# Mutations of a minibinder against a Halomonas YceI-like protein

The target was the lipid/polyisoprenoid-binding YceI-like domain-containing protein from Halomonas.

Target sequence: MRSLLLSALLLATPLWAQAAWQLSEDQSSVNYVSTKNNAVGEINTFGKVSGAIDAQESRVVIDLSSVDTGIDIRNERMQKMLFETEAFGEAVVTVPLGEEALSDLAVGELRRDTTTLSLTLHGETLELPADMQVVRLDESTLLIHSVSPVIVSAGDFGLGEGVEALREVAGLSSISSAVPVTFSLVFTQ

Starting binder sequence: MSEKEREYLQELYEQIFDALKGRPLALIEEDEKEILKIIEKLKKEYGVDVKFDEEGFKKRLKELAEKYKNDEKISTKFVIEVMEIVKELLN

Predicted structure:
């Protein structure tokens, strides 16, 4: 005779999964520009980005192994030589822009927000100026996008040797250490 | 530099990085032999007519290892210097 097993299946949810707003990955993008030989800019993206807005902050997590340069061998080089994704799998961005700060944003309203974001990348955490807009598209949808690019200095994150390795491998005269980053982020609730 | 020579150098640098990065520096003499094999293998694969100064490489790699003697594992900076040495010793 079979006994009934009473199981309370307790699911441990990540803290960010309990937030009111969740990032819509397929409607969102994070892009950075690499500049080679002082003249050629190329746009690189990330295929896996997640995030949430809770009471006090917006948080975005970038899977660095999802980097997409349009060229498979270059994607591998970015992972191995630049980001070192075996040791540093993610970049994390936080902004003090939470539900409380957004509570008075009406549907259809646009708000310019010039603030400081916290970027954790390659084991370093630094604050960077951010110039962005927040738009309440409807009751359950927010758009947060960059107005001006965020400028990331590779050397500030210990990425200078990685940039130099990429330059050598590619046979380039230079790769810029000043990296413009843009984003367009859709959050839903 | 010809397109074949450029492609040879790019592949060579990638394989040097893969062969060295993060390995114990104490094993550099074994890794030297592997680098020499890679240089010749890729020379044949790409059909390039380059000569490599193997004796000079051995000497400069030994000097480089002494410069980094306090490191347990091969750093990216070390690998970059190996790439530069190899390029200078190709004709």
């Amino acid at each position: 005779m079979r006994s009934l097993l009473l199981s309370a299946l307790l699911l441990a949810t990540p803290l960010w999964a309990q937030a009111a707003w969740q990032l819509s990955e397929d409607q969102s993008s994070v892009n950075y520009v690499s500049t080679k030989n002082n003249a050629v800019g190329e746009i690189n993206t990330f295929g896996k980005v997640s995030g949430a807005i809770d009471a006090q902050e917006s948080r975005v997590v970038i899977d660095l192994s999802s980097v997409d340069t349009g060229i498979d061998i270059r994607n591998e080089r970015m992972q191995k030589m630049l980001f070192e994704t075996e040791a540093f799998g993610e970049a994390v961005v936080t902004v003090p822009l939470g539900e409380e700060a957004l509570s008075d944003l009406a549907v259809g309203e646009l708000r310019r927000d010039t603030t400081t974001l916290s970027l954790t990348l390659h084991g370093e955490t630094l604050e960077l100026p951010a110039d962005m807009q927040v738009v309440r598209l409807d009751e359950s949808t927010l758009l947060i996008h960059s107005v001006s690019p965020v400028i990331v200095s590779a050397g500030d994150f210990g990425l200078g040797e990685g940039v130099e390795a990429l330059r050598e491998v590619a046979g380039l005269s230079s790769i810029s250490s000043a990296v413009p980053v843009t984003f367009s982020l859709v959050f839903t609730q | 530099m010809s397109e074949k020579e450029r492609e040879y150098l790019q592949e060579l640098y990638e394989q040097i990085f893969d062969a060295l990065k993060g390995r114990p520096l104490a094993l550099i003499e074994e890794d030297e032999k592997e680098i020499l094999k890679i240089i010749e293998k890729l020379k044949k694969e790409y059909g390039v007519d380059v000569k490599f100064d193997e004796e000079g490489f051995k000497k400069r790699l030994k000097e480089l290892a002494e410069k980094y003697k306090n490191d347990e594992k091969i750093s990216t900076k070390f690998v970059i210097e190996v790439m530069e040495i190899v390029k200078e010793l190709l004709n």

All structures and binding effects described here were computed, and none was measured experimentally.

1. Given the mutation of Glu14 to Arg in the binder's first helix, the variant was expected to fall far short of the starting design in binding. Glu14 had formed a salt bridge with target Arg77 while lying near the like-charged Glu76. The variant could not be placed reliably, but repulsion between the two arginines was a plausible cause.

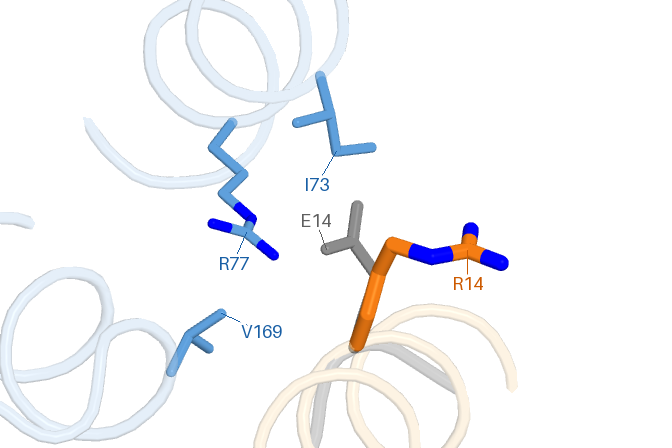
Glu14 to Arg, overlaid on the earlier pose near target Ile73, Arg77 and Val169, with the old side chain gray, the new one orange and target residues blue. Dashes in these pictures mark polar contacts in a single prediction; the text counts only contacts that most of the models share.

2. Once Gln10, also in the first helix, was mutated to Lys, predicted binding decreased sharply relative to the current lead, still the starting design. Gln10 had rested against target Ala170 and hydrogen-bonded to its backbone. The variant's binding mode was uncertain, though a charged amine may have been a poor substitute for the neutral amide.

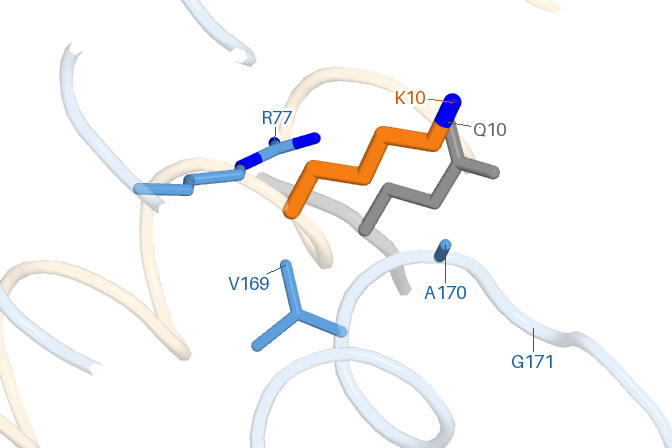
Gln10 to Lys, with target Arg77, Val169, Ala170 and Gly171.

3. With Gln10 to Ile in place, the binder was predicted to bind far worse than the current lead. Again no dependable complex emerged. An isoleucine side chain cannot form hydrogen bonds, so both results suggested that glutamine's bond to the backbone of target Ala170 mattered.

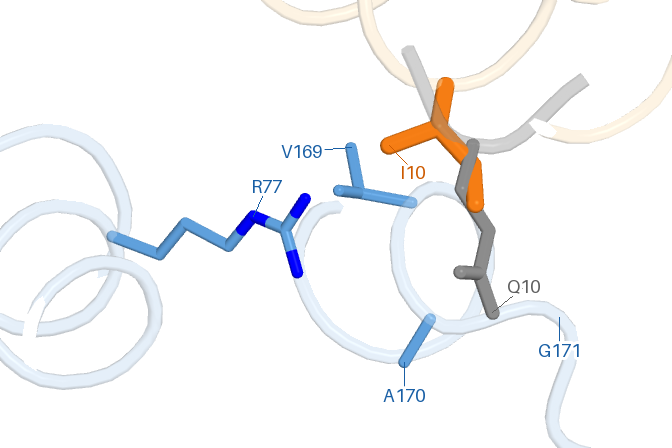
Gln10 to Ile, with target Arg77, Val169, Ala170 and Gly171.

4. Given Phe17 to Leu in the first helix, the variant was expected to bind much more weakly than the current lead. The phenyl ring had lain against target Met81, a favorable pairing of aromatic and sulfur-containing side chains. Leucine may have been too small to preserve it, although the variant's placement was too uncertain to confirm this.

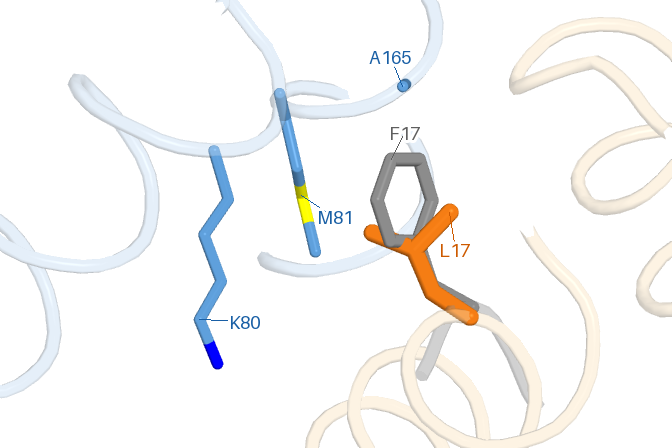
Phe17 to Leu, overlaid on the earlier pose near target Lys80, Met81 and Ala165.

5. Once Glu14 was mutated to Phe, binding was expected to stay about level with the current lead, which was retained. The ring lay against target Ile73, Glu76, Arg77, Lys80 and Met81, and binder Phe17 gained contact with target Ala165. This broad packing apparently made up for the lost salbridge to Arg77 without exceeding it.

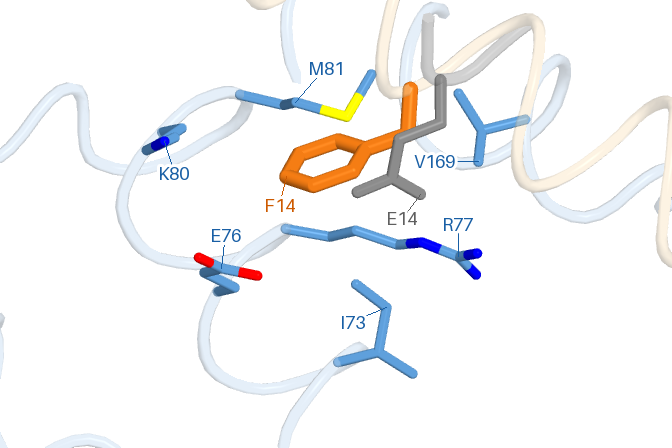
Glu14 to Phe, with target Ile73, Glu76, Arg77, Lys80 and Met81.

6. With Phe17 to Val in place, modelled binding was far worse than that of the current lead. No trustworthy bound arrangement was found. Valine is shorter still than leucine, which supported the inference that hydrophobicity was insufficient without the reach and surface to cover target Met81.

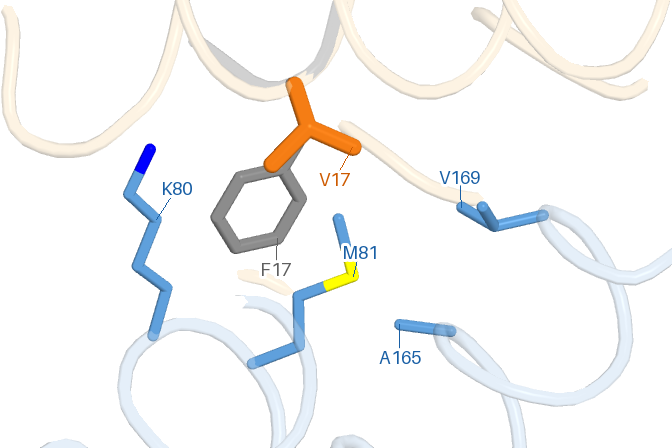
Phe17 to Val, overlaid on the earlier pose near target Lys80, Met81, Ala165 and Val169.

7. Given Tyr13 to Leu in the first helix, the variant was expected to surpass the current lead in binding by a wide margin, and it became the new lead. Tyrosine had touched target Glu168 and Val169, whereas leucine touched only Val169. Salt bridges appeared from binder Glu14 to target Lys80 and from binder Lys87 to target Glu168. Leucine's shape may have suited the nonpolar valine while letting nearby charges pair.

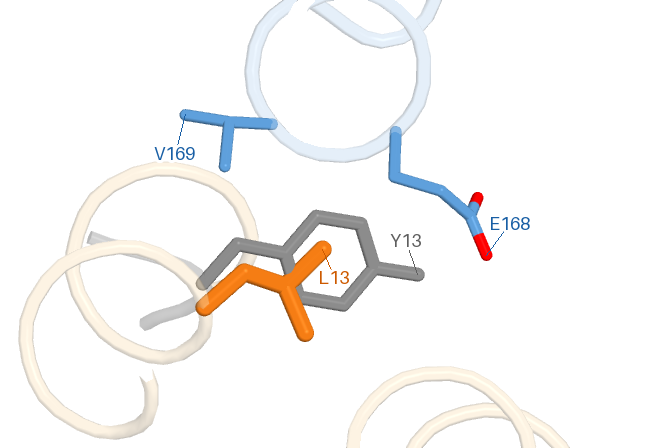
Tyr13 to Leu, with target Glu168 and Val169.

8. Once Phe17 was mutated to Trp, binding was expected to decrease relative to the current lead, so Phe17 was kept. Tryptophan retained the contacts that phenylalanine now made with target Lys80 and Met81, and added Ala165. These contacts did not explain the decline, though the larger ring may have fitted less comfortably.

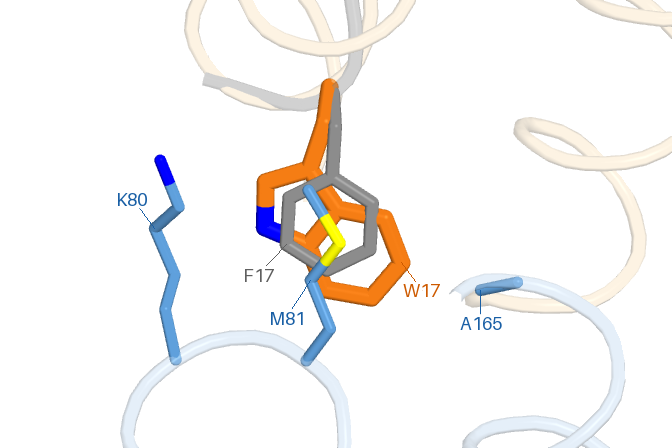
Phe17 to Trp, with target Lys80, Met81 and Ala165.

9. With Leu13 to Ile in place, the binder was predicted to bind far worse than the current lead. Isoleucine touched target Glu168 as well as Val169, but binder Phe17 lost contact with target Lys80, and binder Met83 with target Val169. Branching closer to the backbone may have disturbed the surrounding packing, and Leu13 was retained.

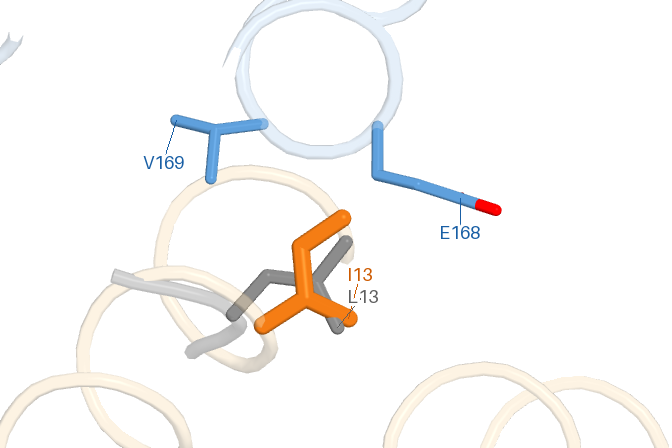
Leu13 to Ile, with target Glu168 and Val169.

10. Given Glu14 to Tyr, the variant was expected to surpass the current lead in binding, and the mutation was carried forward. Tyrosine gave up the salt bridges to target Arg77 and Lys80, but lay against both residues, Met81 and Glu76, and hydrogen-bonded to Glu76. Binder Glu11 now paired with target Arg77, while binder Gln10 and Phe17 reached target Val169 and Ala165, respectively. Phe17 lost contact with target Lys80, and binder Lys21 lost its salt bridge to target Glu84. Ring packing, with a hydrogen bond in place of charge repulsion, probably accounted for the gain. The level outcome with phenylalanine in round 5 pointed to the hydroxyl, although that variant had still carried Tyr13.

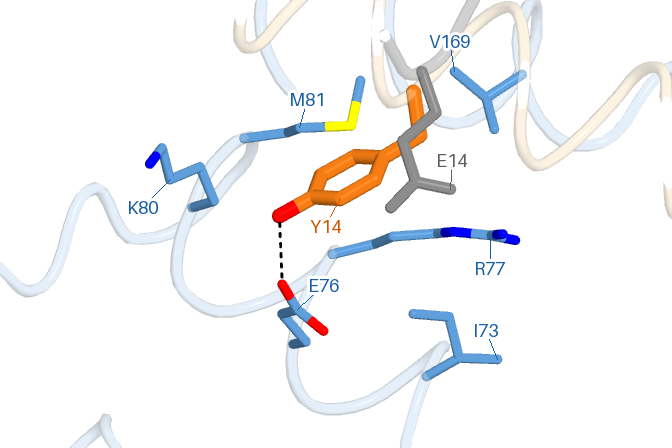
Glu14 to Tyr, with target Ile73, Glu76, Arg77, Lys80 and Met81.

11. Once Glu84 in the binder's fourth helix was mutated to Tyr, predicted binding stayed roughly level, and the current lead stood. Glutamate had sat near the like-charged target Glu168, whereas tyrosine leaned on that residue and hydrogen-bonded to target Glu164. Binder Lys21 regained its salt bridge to the target's own Glu84, but binder Gln10 lost contact with target Val169. The new interactions evidently brought little net benefit.

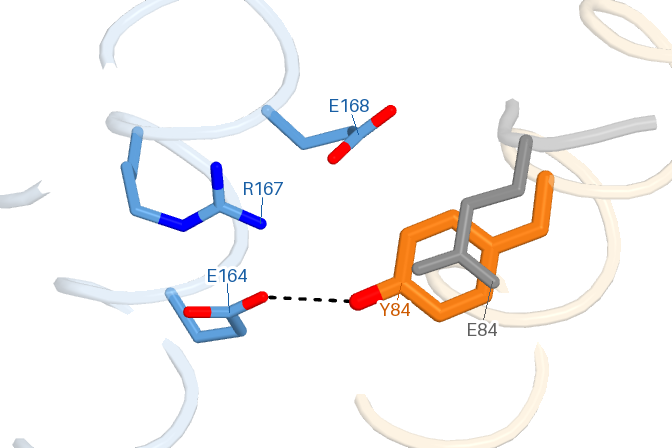
Binder Glu84 to Tyr, with target Glu164, Arg167 and Glu168.

12. With its Glu84 mutated to His, the binder was predicted to bind about as well as the current lead, which was again retained. Histidine touched and hydrogen-bonded to target Glu168, binder Leu13 also reached that residue, and the bridge from binder Lys21 to target Glu84 returned. Since neither replacement helped, the repulsion at this position was probably mild.

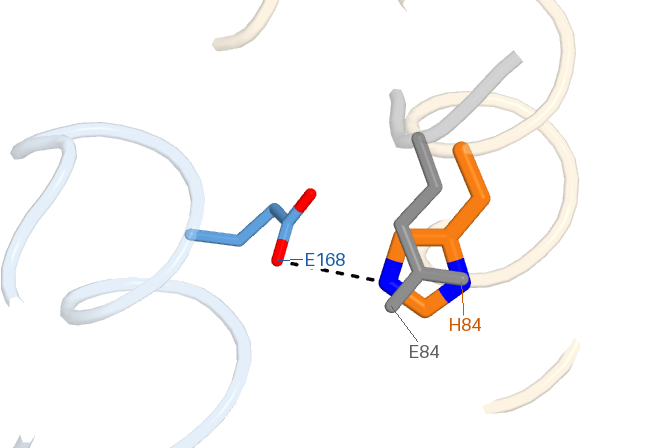
Binder Glu84 to His, with target Glu168.

13. Given Asp18 to Leu in the first helix, the variant was expected to bind better than the current lead and replaced it. A salt bridge with target Lys80 gave way to packing against the same residue. Binder Leu13 also gained contact with target Glu168, and binder Tyr14 with target Ile73. Lysine's long hydrocarbon stem offers a nonpolar surface, and covering it may have been worth more than pairing with its charge.

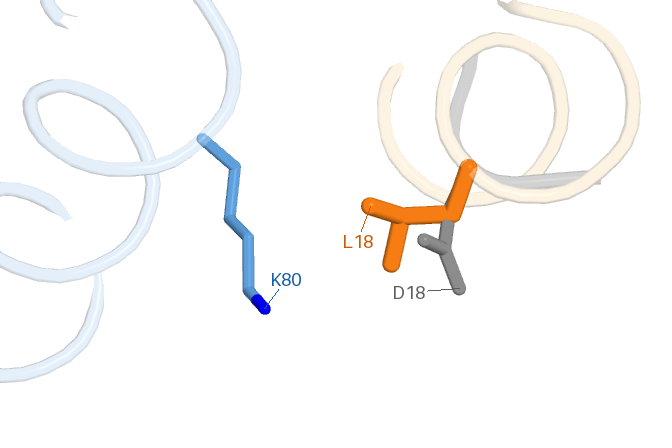
Asp18 to Leu, with target Lys80.

14. Once Glu11 in the first helix was mutated to His, binding was expected to remain about level with the current lead, and Glu11 was kept. Glutamate had formed a salt bridge with target Arg77, which histidine only grazed. That bridge therefore seemed to contribute little.

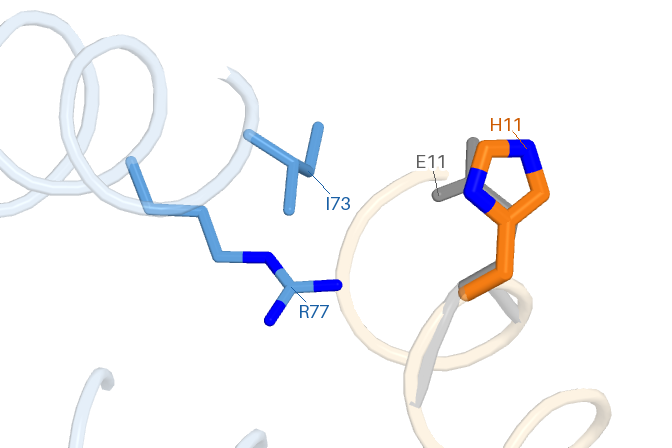
Glu11 to His, with target Ile73 and Arg77.

15. With Asp71 to Glu in a binder loop, predicted binding was essentially that of the current lead, and the mutation was not adopted. Neither residue made a persistent contact with the target, and the charge was unchanged, consistent with the neutral outcome.

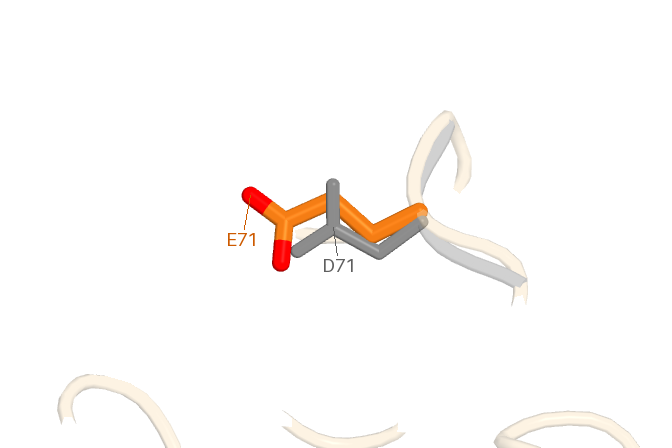
Asp71 to Glu, with no target residue near enough to be drawn.

The best design overall was that of round 13, which combined Tyr13 to Leu, Glu14 to Tyr and Asp18 to Leu. It was predicted to bind far better than the starting design, and its interface was modelled with confidence.

Final binder sequence: MSEKEREYLQELLYQIFLALKGRPLALIEEDEKEILKIIEKLKKEYGVDVKFDEEGFKKRLKELAEKYKNDEKISTKFVIEVMEIVKELLN

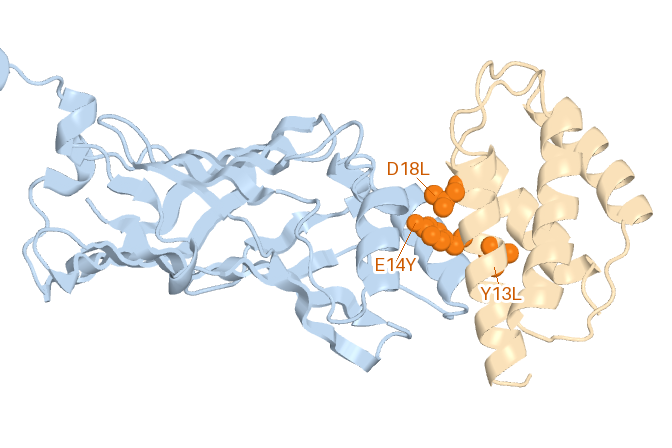
The whole final complex, with the target pale blue, the binder pale orange and the side chains that differ from the start as orange spheres.

Taken together, the predictions favored an interface carried by positions 10, 13, 14, 17 and 18 of the binder's first helix. They preferred glutamine at 10 to hydrogen-bond with the backbone of target Ala170, leucine at 13 against target Val169, and phenylalanine at 17 against target Met81 and Ala165. Although the target helix bearing Glu76, Arg77 and Lys80 was rich in charges, it was better matched by tyrosine at 14 and leucine at 18 than by acidic partners. The binder's fourth helix added contacts from Thr76, Ile80, Met83 and Lys87 to the target stretch from Glu161 to Val169, but these positions were not varied. Binder positions 11, 71 and 84 tolerated the mutations tried. The predictions argued against lysine or isoleucine at 10, tyrosine or isoleucine at 13, arginine at 14, and either smaller aliphatic residues or the bulkier tryptophan at 17.